The target was a MaoC-like domain-containing protein from Actinomycetes, possibly a single domain of it. The site spanned several strands and the neighbouring loops, where charged side chains lay among a few hydrophobic ones.

Target sequence: MTARVFATPADLLGAVGERLGTSSWRTVDQRTVDGFAEVTGDHQWIHRAGPAADAGPFGGPVAHGFLTLSLVVPMLDEVLRVDGASSVVNKGVDALRFTAPVPAGGRVRVTAELASAKSRPRDFVEAVLSVVVEIEGKLRPACKADLVMLYR

The starting design, an 85-residue helical minibinder: MSLVEMSRDIVRKIREQEITIDQLEALLARLVRRARRQGKSPKELRAIFVKQAVKQKLDPEDLEFALIYLRFMWKDAEAAEKAQQ

Here is the predicted structure of the unmutated complex.
């Protein structure tokens, strides 16, 4: 799968409603989970490898929900590129739901749709990307969200 | 199988957590192809699917998720049909 490529931010206006694609699978290993815990300070026991997590509600350590959302940024590079954009800004996240835990060592990928796009002042285009973060071998996604992006 | 029977079976599998996302996509793609061959619109197929989901009391979030992928499979089928022209 190759990224859907737009020559300029304005080209997004003509692609509203299109499925943009699906990224490759990405492993969320324990080292990544531990790194996220360190930088955020979220050291909850369900994210730590060990007997507590193994005996816990998920049968082992799980990734933070916000880690799985944050990983959408690099995964979207495989789905969408706007080559003529000088900047991309994360404006917001709407309708976010965390629907299943991602086991540490599990794999995730993103599927995205261009839900809307419109012109904004200072030559920005505001795009809403509806994303689903899938978990390999599972039905329910890690999360679903509408990402509000500004391209210039 | 009819669109109703296919939809009923897919909804049951979602409710019982018997399938993976890849399997769901494959089943929905087949359902969409069948519906398009019968001349159904996306709205008509969605109504059939939703009716089965309501009858089986499918979790609303699972239904929302399934409808996202139903729409994806419909758009894929449209693109494939246009490529044949």
């Amino acid at each position: 799968m190759t990224a859907r490529v737009f020559a300029t931010p304005a080209d997004l206006l003509g692609a509203v409603g299109e499925r943009l694609g699906t990224s490759s699978w990405r492993t969320v290993d324990q080292r990544t989970v531990d790194g996220f815990a360190e930088v955020t300070g979220d050291h909850q026991w369900i994210h730590r490898a060990g007997p507590a997590a193994d005996a816990g509600p998920f049968g082992g350590p799980v990734a933070h929900g916000f880690l799985t959302l944050s990983l959408v940024v690099p995964m979207l590079d495989e789905v969408l590129r706007v080559d003529g954009a000088s900047s991309v800004v994360n404006k917001g996240v709407d309708a976010l739901r965390f629907t299943a835990p991602v086991p540490a060592g599990g794999r995730v990928r993103v599927t995205a749709e261009l839900a809307s796009a419109k012109s904004r002042p200072r030559d920005f285009v505001e795009a809403v990307l509806s994303v689903v973060v899938e978990i390999e071998g599972k039905l329910r996604p890690a999360c679903k969200a509408d990402l509000v992006m500004l391209y210039r | 199988m009819s669109l109703v029977e296919m939809s009923r079976d897919i909804v049951r599998k979602i409710r019982e957590q018997e399938i993976t996302i890849d399997q769901l996509e494959a089943l929905l793609a087949r359902l969409v192809r069948r519906a398009r061959r019968q001349g159904k619109s996306p709205k008509e197929l969605r109504a059939i699917f939703v009716k089965q989901a309501v009858k089986q009391k499918l979790d609303p979030e699972d239904l929302e998720f399934a409808l996202i992928y139903l729409r994806f499979m419909w758009k894929d089928a449209e693109a494939a049909e246009k490529a044949q022209q």

Every structure and binding effect described here was computed rather than measured.

The first candidate had threonine in place of Ser41, a loop residue with no steady target contact, and tryptophan in place of Phe72, which lay in helix 4 against the target's Arg19, Thr111 and Glu113. As a result, predicted affinity increased, and this became the current lead. Trp72 kept those partners, reached the target's Val132 and hydrogen-bonded to its Glu113. Thr41 made no steady contact, so the larger ring and its NH donor were the likelier cause.

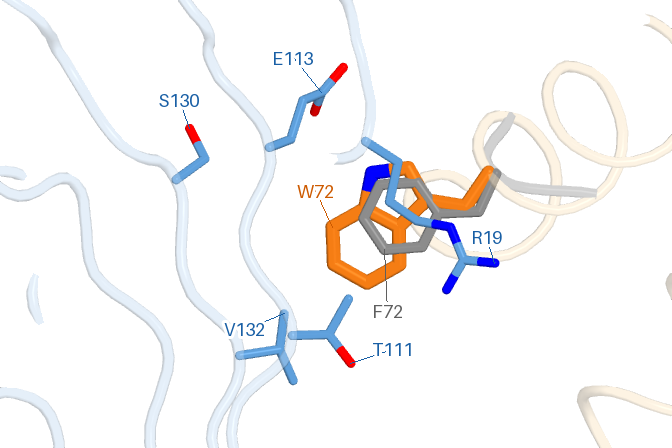
Tryptophan (orange) in place of Phe72 (gray), with target residues including Arg19, Thr111, Glu113 and Val132 in blue. The close-ups each come from a single predicted structure, whose polar contacts are dashed; some don't hold up in repeat predictions, and the text doesn't count them.

Next came serine in place of both Ile21 and Glu25, with glutamate in place of the noncontacting Lys43. In helix 2, Ile21 had touched the target's Glu134 and bonded backbone to backbone with its Lys138, while Glu25 had paired with the target's Arg109, close to Glu134. The computed verdict was improvement, and all three swaps were carried forward. Ser21 added hydrogen bonds to Glu134 and the Lys138 backbone, and Ser25 made no steady contact. Giving that target carboxylate a donor while removing a nearby negative charge plausibly helped.

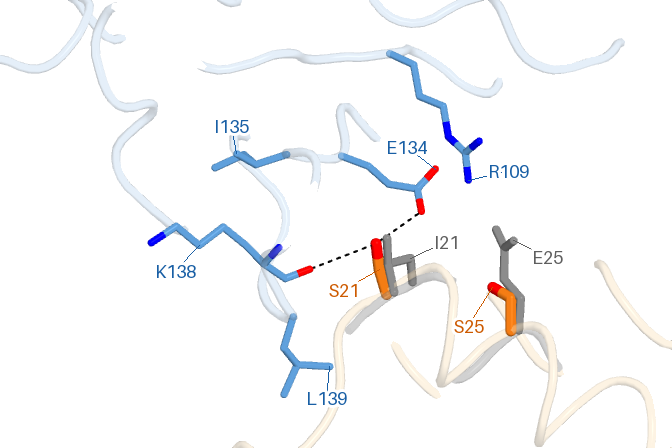
Serine in place of Ile21 and Glu25, near the target's Arg109, Glu134 and Lys138.

Arginine was then tried in place of Lys75, which bonded to the target's Gly17 backbone and paired with its Glu113. The modelled interface became neither stronger nor weaker, so the lead stayed. Arginine made the same contacts with the same charge.

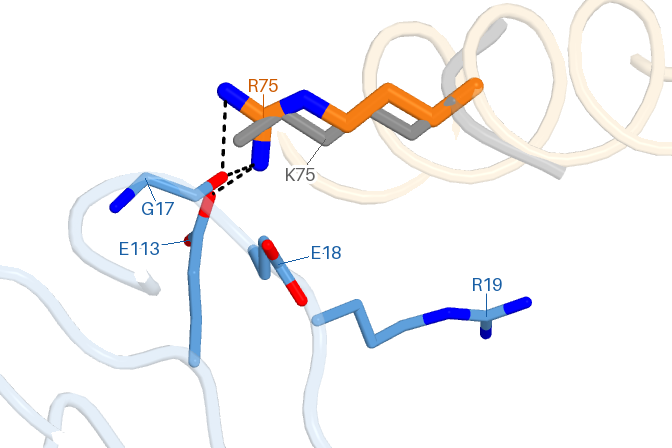
Arginine in place of Lys75, near the target's Gly17 and Glu113.

Another candidate restored isoleucine in place of Ser21 and phenylalanine in place of Trp72. The serine had bonded to the target's Glu134 and Lys138, and the tryptophan had covered its Arg19, Thr111 and Val132. This binder was predicted to engage far less tightly than the current lead. Position 21 lost its hydrogen bond to Glu134 and position 72 its reach to Val132, suggesting that at least one of these mattered.

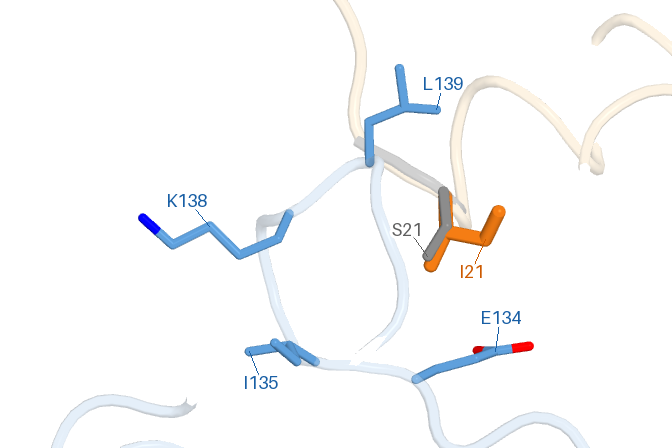
Isoleucine in place of Ser21, near the target's Glu134, Lys138 and Leu139.

Phenylalanine in place of Ile19 came with glutamine in place of Tyr69. Ile19 had only grazed the target's Leu139, and Tyr69 its Val132, Glu134, Leu139 and Pro141. My read of the prediction was a loss in affinity. Both replacements made only glancing contact, while the binder's Glu61 and Phe65 left the target's Thr99, so the cost may have been indirect.

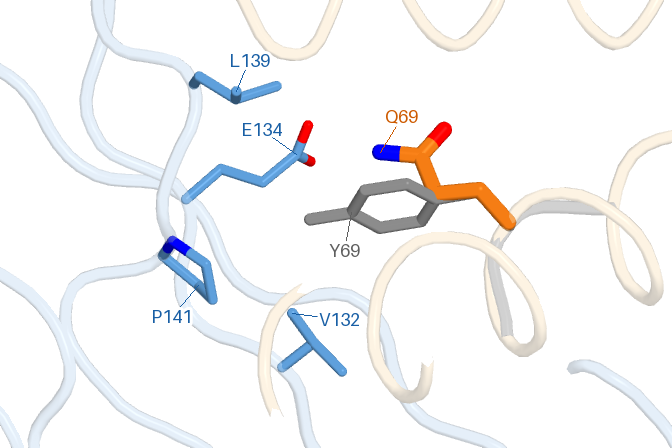
Glutamine in place of Tyr69, near the target's Val132, Glu134, Leu139 and Pro141.

Then glutamate went in place of Lys75, the partner of the target's Gly17 and Glu113. The prediction flagged it as probably tighter, and it became the current lead. Glu75 formed a salt bridge with the target's Arg19, and the binder's Trp72 gained hydrogen bonds to Arg19 and Glu113. These gains apparently outweighed having a like charge near Glu113.

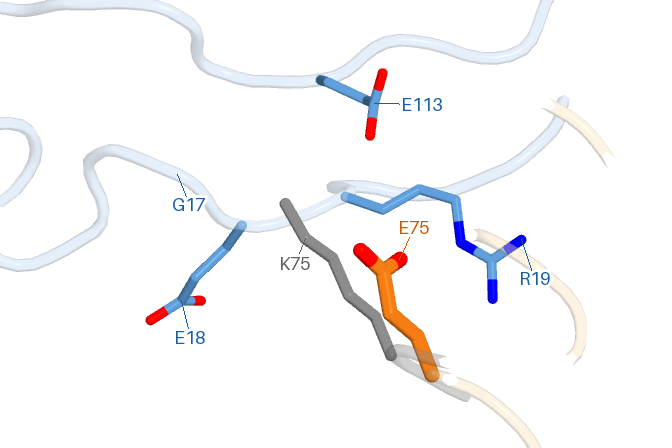
Glutamate in place of Lys75, near the target's Gly17, Arg19 and Glu113.

The next candidate had aspartate in place of the noncontacting Pro60, tyrosine in place of Phe65 and glutamate in place of Asp76. Phe65 had rested on the target's Thr99, Pro141 and Lys144, and Asp76 had paired with its Arg19. Predicted affinity decreased sharply as a result. All those partners were retained and Asp60 found none, so the contacts did not explain the drop.

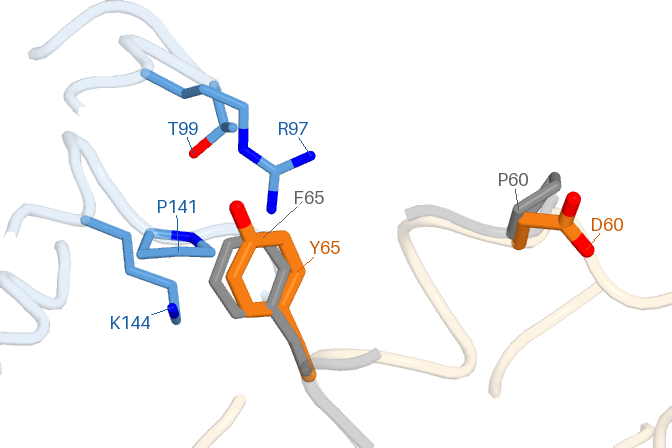
Tyrosine in place of Phe65 and aspartate in place of Pro60, with the target's Arg97, Thr99, Pro141 and Lys144.

Glutamate in place of Asp76, the partner of the target's Arg19, was also tried with asparagine in place of Ser21, which bonded to the target's Glu134 and Lys138. The computed verdict was impairment. Glu76 kept its salt bridge. Asn21 bonded to Glu134 and the target's backbone at Ile135, Gly137 and Lys138, but lost the backbone-to-backbone bond, and the binder's Asp22 let go of the target's Arg109. The longer side chain may have displaced the start of helix 2, though Glu76 could have contributed.

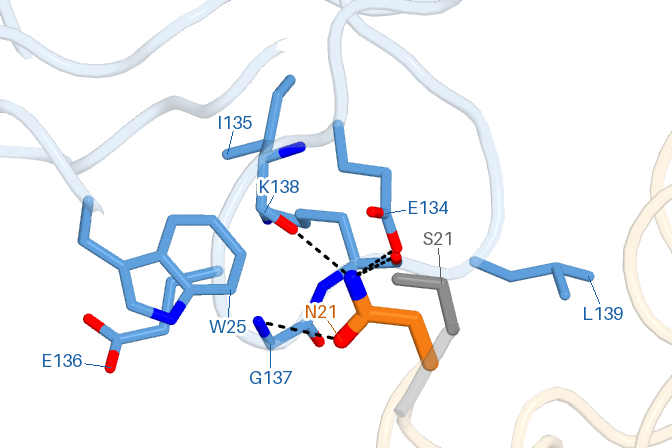
Asparagine in place of Ser21, near the target's Glu134, Ile135, Gly137 and Lys138.

Phenylalanine in place of Ile19 returned, now with lysine in place of Tyr69. Both old residues had only brushed the patch around the target's Leu139. Under these swaps the modelled interface was about as strong as before, and the lead was unchanged. Phe19 settled against Leu139, while Lys69 paired with the target's Glu134 but sat near its Arg109. Attraction and repulsion may have cancelled.

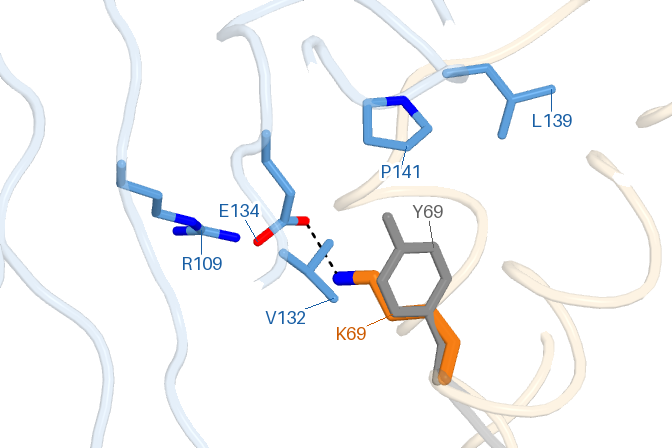
Lysine in place of Tyr69, near the target's Arg109, Val132 and Glu134.

Valine in place of Ile14 shortened a helix 1 side chain that just reached the target's Leu139. This binder was predicted to engage about as tightly as the current lead and was not adopted. Valine made the same faint contact, so the missing carbon probably mattered little.

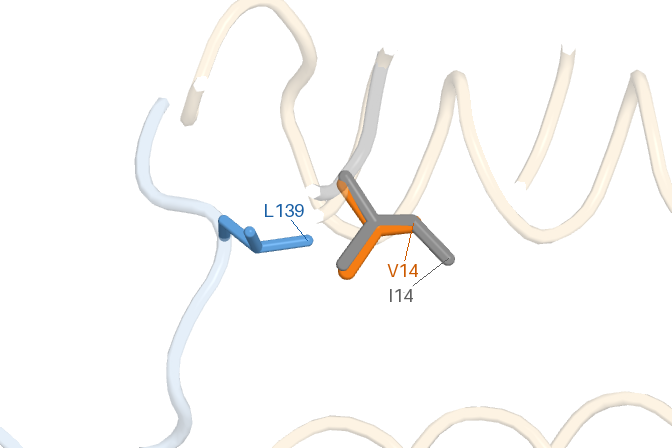
Valine in place of Ile14, near the target's Leu139.

Phenylalanine in place of Leu24, which leaned on the target's Leu139, was combined with glutamine in place of Arg71, which paired with the target's Glu113. I read the prediction as a large loss in affinity. Phe24 still met Leu139, but Gln71 had no steady partner, and the binder's Ser21 and Asp22 lost their bonds to the target's Glu134, Lys138 and Arg109. Either the missing charge or a bulky ring shifting helix 2 could have been responsible.

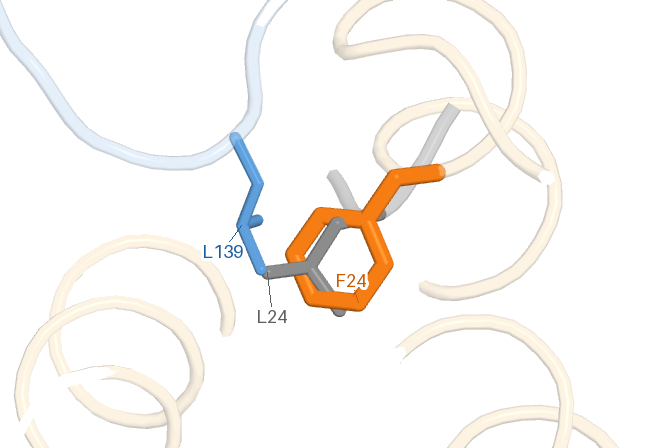
Phenylalanine in place of Leu24, near the target's Leu139.

Another candidate carried lysine in place of Leu24, valine in place of Glu64 and asparagine in place of Asp76. The old residues had met the target's Leu139, Arg97 and Arg19, respectively. It was flagged in the prediction as much looser than the current lead. Lys24 turned to the target's Glu134, Val64 had no steady contact, and Asn76 held Arg19 by a hydrogen bond only. The new charge pair probably could not repay the lost salt bridges and hydrophobic contact.

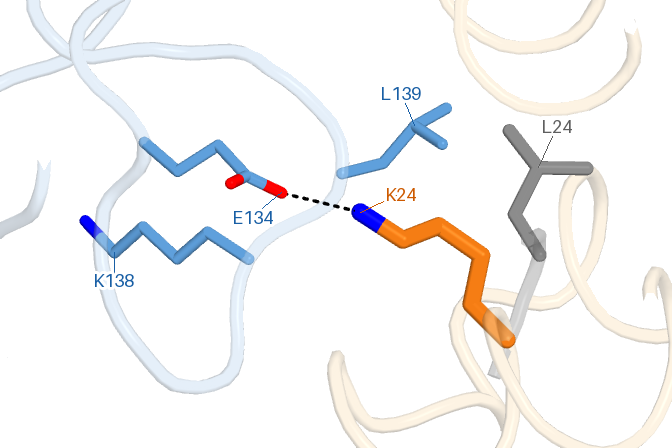
Lysine in place of Leu24, near the target's Glu134, Lys138 and Leu139.

Threonine in place of Ser21 came with lysine in place of Arg71, changing the residues that held the target's Glu134 and Lys138 at one spot and its Glu113 at another. As a result, computed affinity fell steeply. Lys71 kept the salt bridge, and Thr21 kept the backbone bond but no longer hydrogen-bonded to Glu134. The added methyl may have misdirected the hydroxyl, or lysine may have been a poor substitute for arginine's broad charged group.

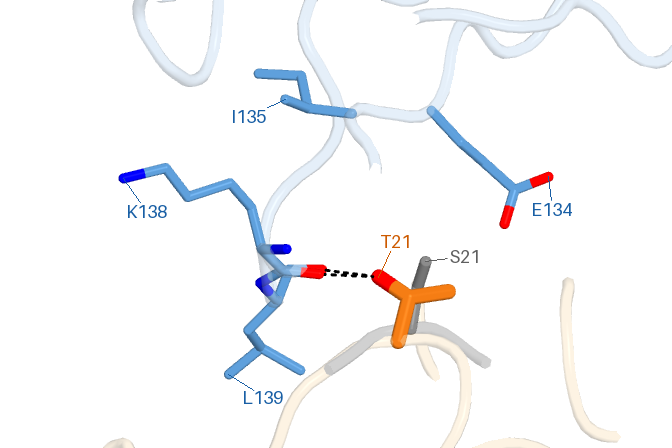
Threonine in place of Ser21, near the target's Glu134, Lys138 and Leu139.

Aspartate alone went in place of Phe65, whose ring lay across the target's Thr99, Pro141 and Lys144. The predicted verdict was no real change, and the lead kept phenylalanine. Asp65 still touched Pro141 and Lys144, and both it and the binder's Glu64 formed salt bridges to that lysine. Charge pairing seemingly made up for the ring.

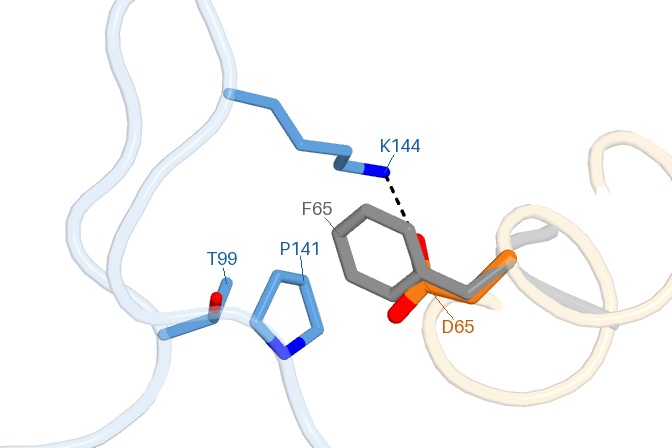
Aspartate in place of Phe65, near the target's Thr99, Pro141 and Lys144.

Next were phenylalanine in place of Ile19, isoleucine in place of Leu24 and glutamine in place of Glu61. Ile19 had skimmed the target's Leu139, Leu24 had pressed against it, and Glu61 had engaged the target's Arg97 and Thr99. Under these swaps the modelled interface became weaker. Phe19 had no steady contact, Ile24 scarcely reached Leu139, and Gln61 traded the Arg97 salt bridge for a hydrogen bond to the target's Arg140. The binder's Ser21 also lost its bonds, suggesting that helix 2 had slipped.

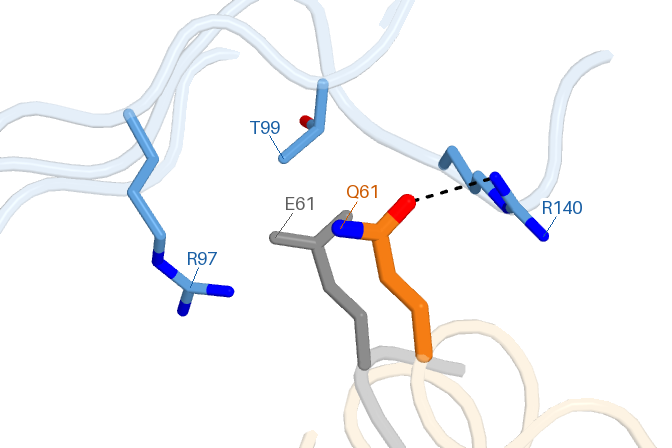
Glutamine in place of Glu61, near the target's Arg97, Thr99 and Arg140.

Serine in place of Leu24 and asparagine in place of Glu64 changed partners of the target's Leu139 and Arg97. The binder bearing them was expected to engage far less tightly than the current lead. Ser24 hardly met Leu139, Asn64 made no steady contact, and the binder's Ser21 and Asp22 lost their bonds. Leucine may have been bracing that polar cluster, although the lost charge could also have counted.

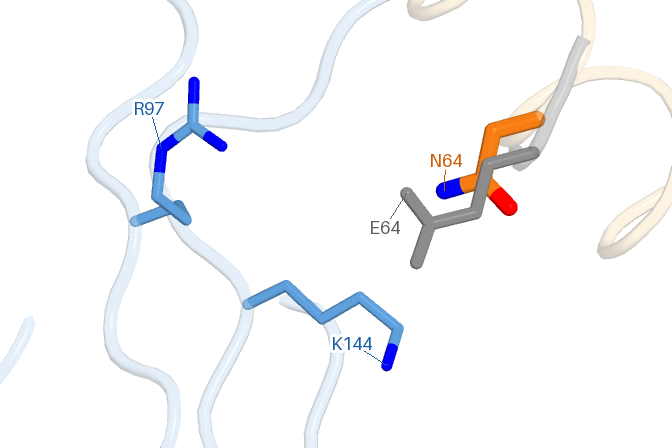
Asparagine in place of Glu64, near the target's Arg97 and Lys144.

Isoleucine in place of Leu24, the neighbour of the target's Leu139, was then paired with serine in place of Phe65, which covered the target's Thr99, Pro141 and Lys144. My read of the computed result was a loss in affinity. Ile24 only grazed Leu139, and Ser65 touched that leucine instead of the ring's old partners. The bonds from the binder's Ser21 and Asp22 disappeared again, hinting that shape at position 24 mattered as well as hydrophobicity.

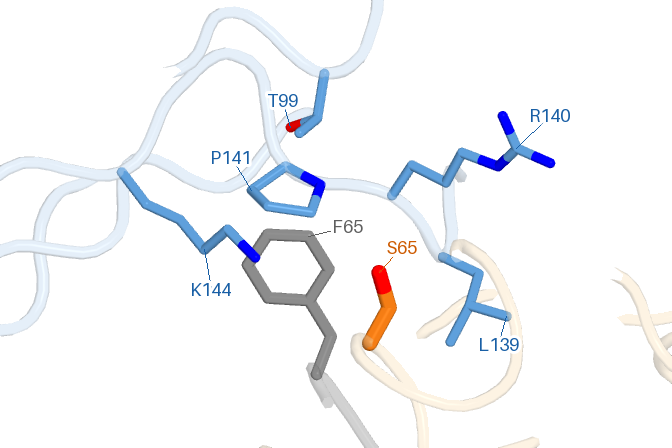
Serine in place of Phe65, near the target's Thr99, Leu139, Pro141 and Lys144.

Tryptophan in place of Gln17 came with histidine in place of Trp72. Gln17 had lightly touched the target's Leu139 and Arg140, while Trp72 had spanned its Arg19, Thr111, Glu113 and Val132. The prediction flagged this pair as far looser than the current lead. Trp17 found no steady partner. His72 hydrogen-bonded to Arg19 and Glu113 but missed Thr111 and Val132, so the smaller ring's reduced coverage was a likely cause.

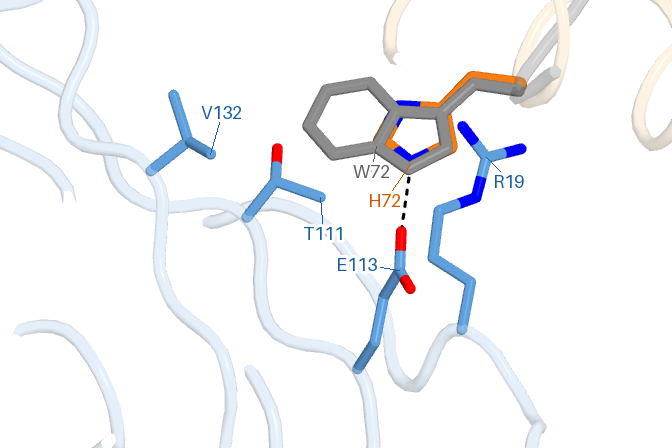
Histidine in place of Trp72, near the target's Arg19, Thr111, Glu113 and Val132.

Threonine went in place of Ser2, which had no steady contact with the target. Predicted affinity held, and the lead stayed. Thr2 made no steady contact either, which probably explained the result.

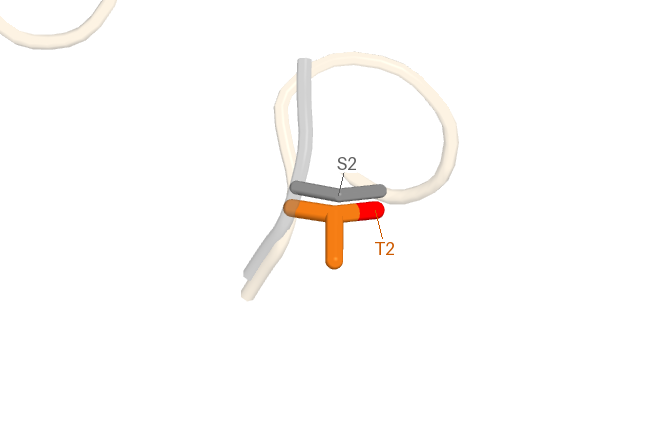
Threonine in place of Ser2, with no target residue close enough to be drawn.

The best design overall was the candidate that introduced Glu75, which also carried Ser21, Ser25, Thr41, Glu43 and Trp72. It was predicted to bind far better than the start, and its interface was modelled with confidence.

Final sequence: MSLVEMSRDIVRKIREQEITSDQLSALLARLVRRARRQGKTPEELRAIFVKQAVKQKLDPEDLEFALIYLRWMWEDAEAAEKAQQ

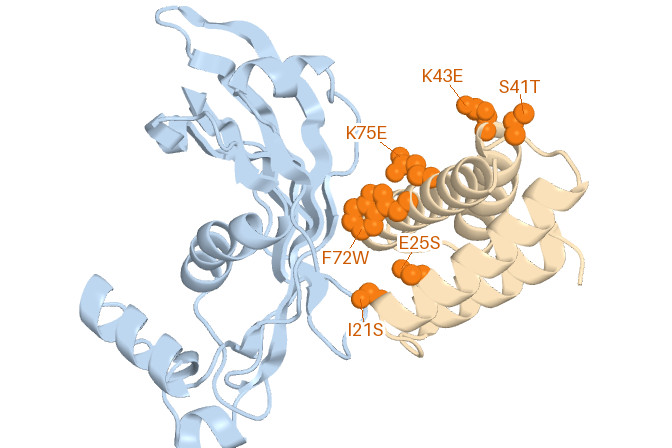
The final complex, with the target in pale blue, the binder in pale orange and the side chains that differ from the start as orange spheres.

Taken together, the predictions favored a binder anchored through helices 2 and 4. On helix 4, they favored tryptophan at position 72, broad enough to cover the target's Arg19, Thr111, Glu113 and Val132. Around it, they favored Arg71 facing the target's Glu113, and Glu75 and Asp76 facing its Arg19. Of these, only the gain from Glu75 was isolated by a single swap. Acidic binder residues at 59, 61, 62 and 64 complemented the target's Arg97 and Arg140, while position 65 accepted phenylalanine or aspartate beside the target's Lys144. On helix 2, the preference was for a small hydrogen-bonding serine at 21 against the target's Glu134 and Lys138, aspartate at 22 for its Arg109, leucine at 24 for its Leu139, and possibly a neutral residue at 25.

The predictions went against candidates with a larger side chain at 21, any tested replacement of Leu24 or Arg71, a smaller ring at 72, or a neutral residue at 61, 64 or 76. Those with tyrosine or serine at 65, or glutamate at 76, also fared worse. All of these swaps came alongside others, so they marked combinations to avoid without settling each residue's share of the cost.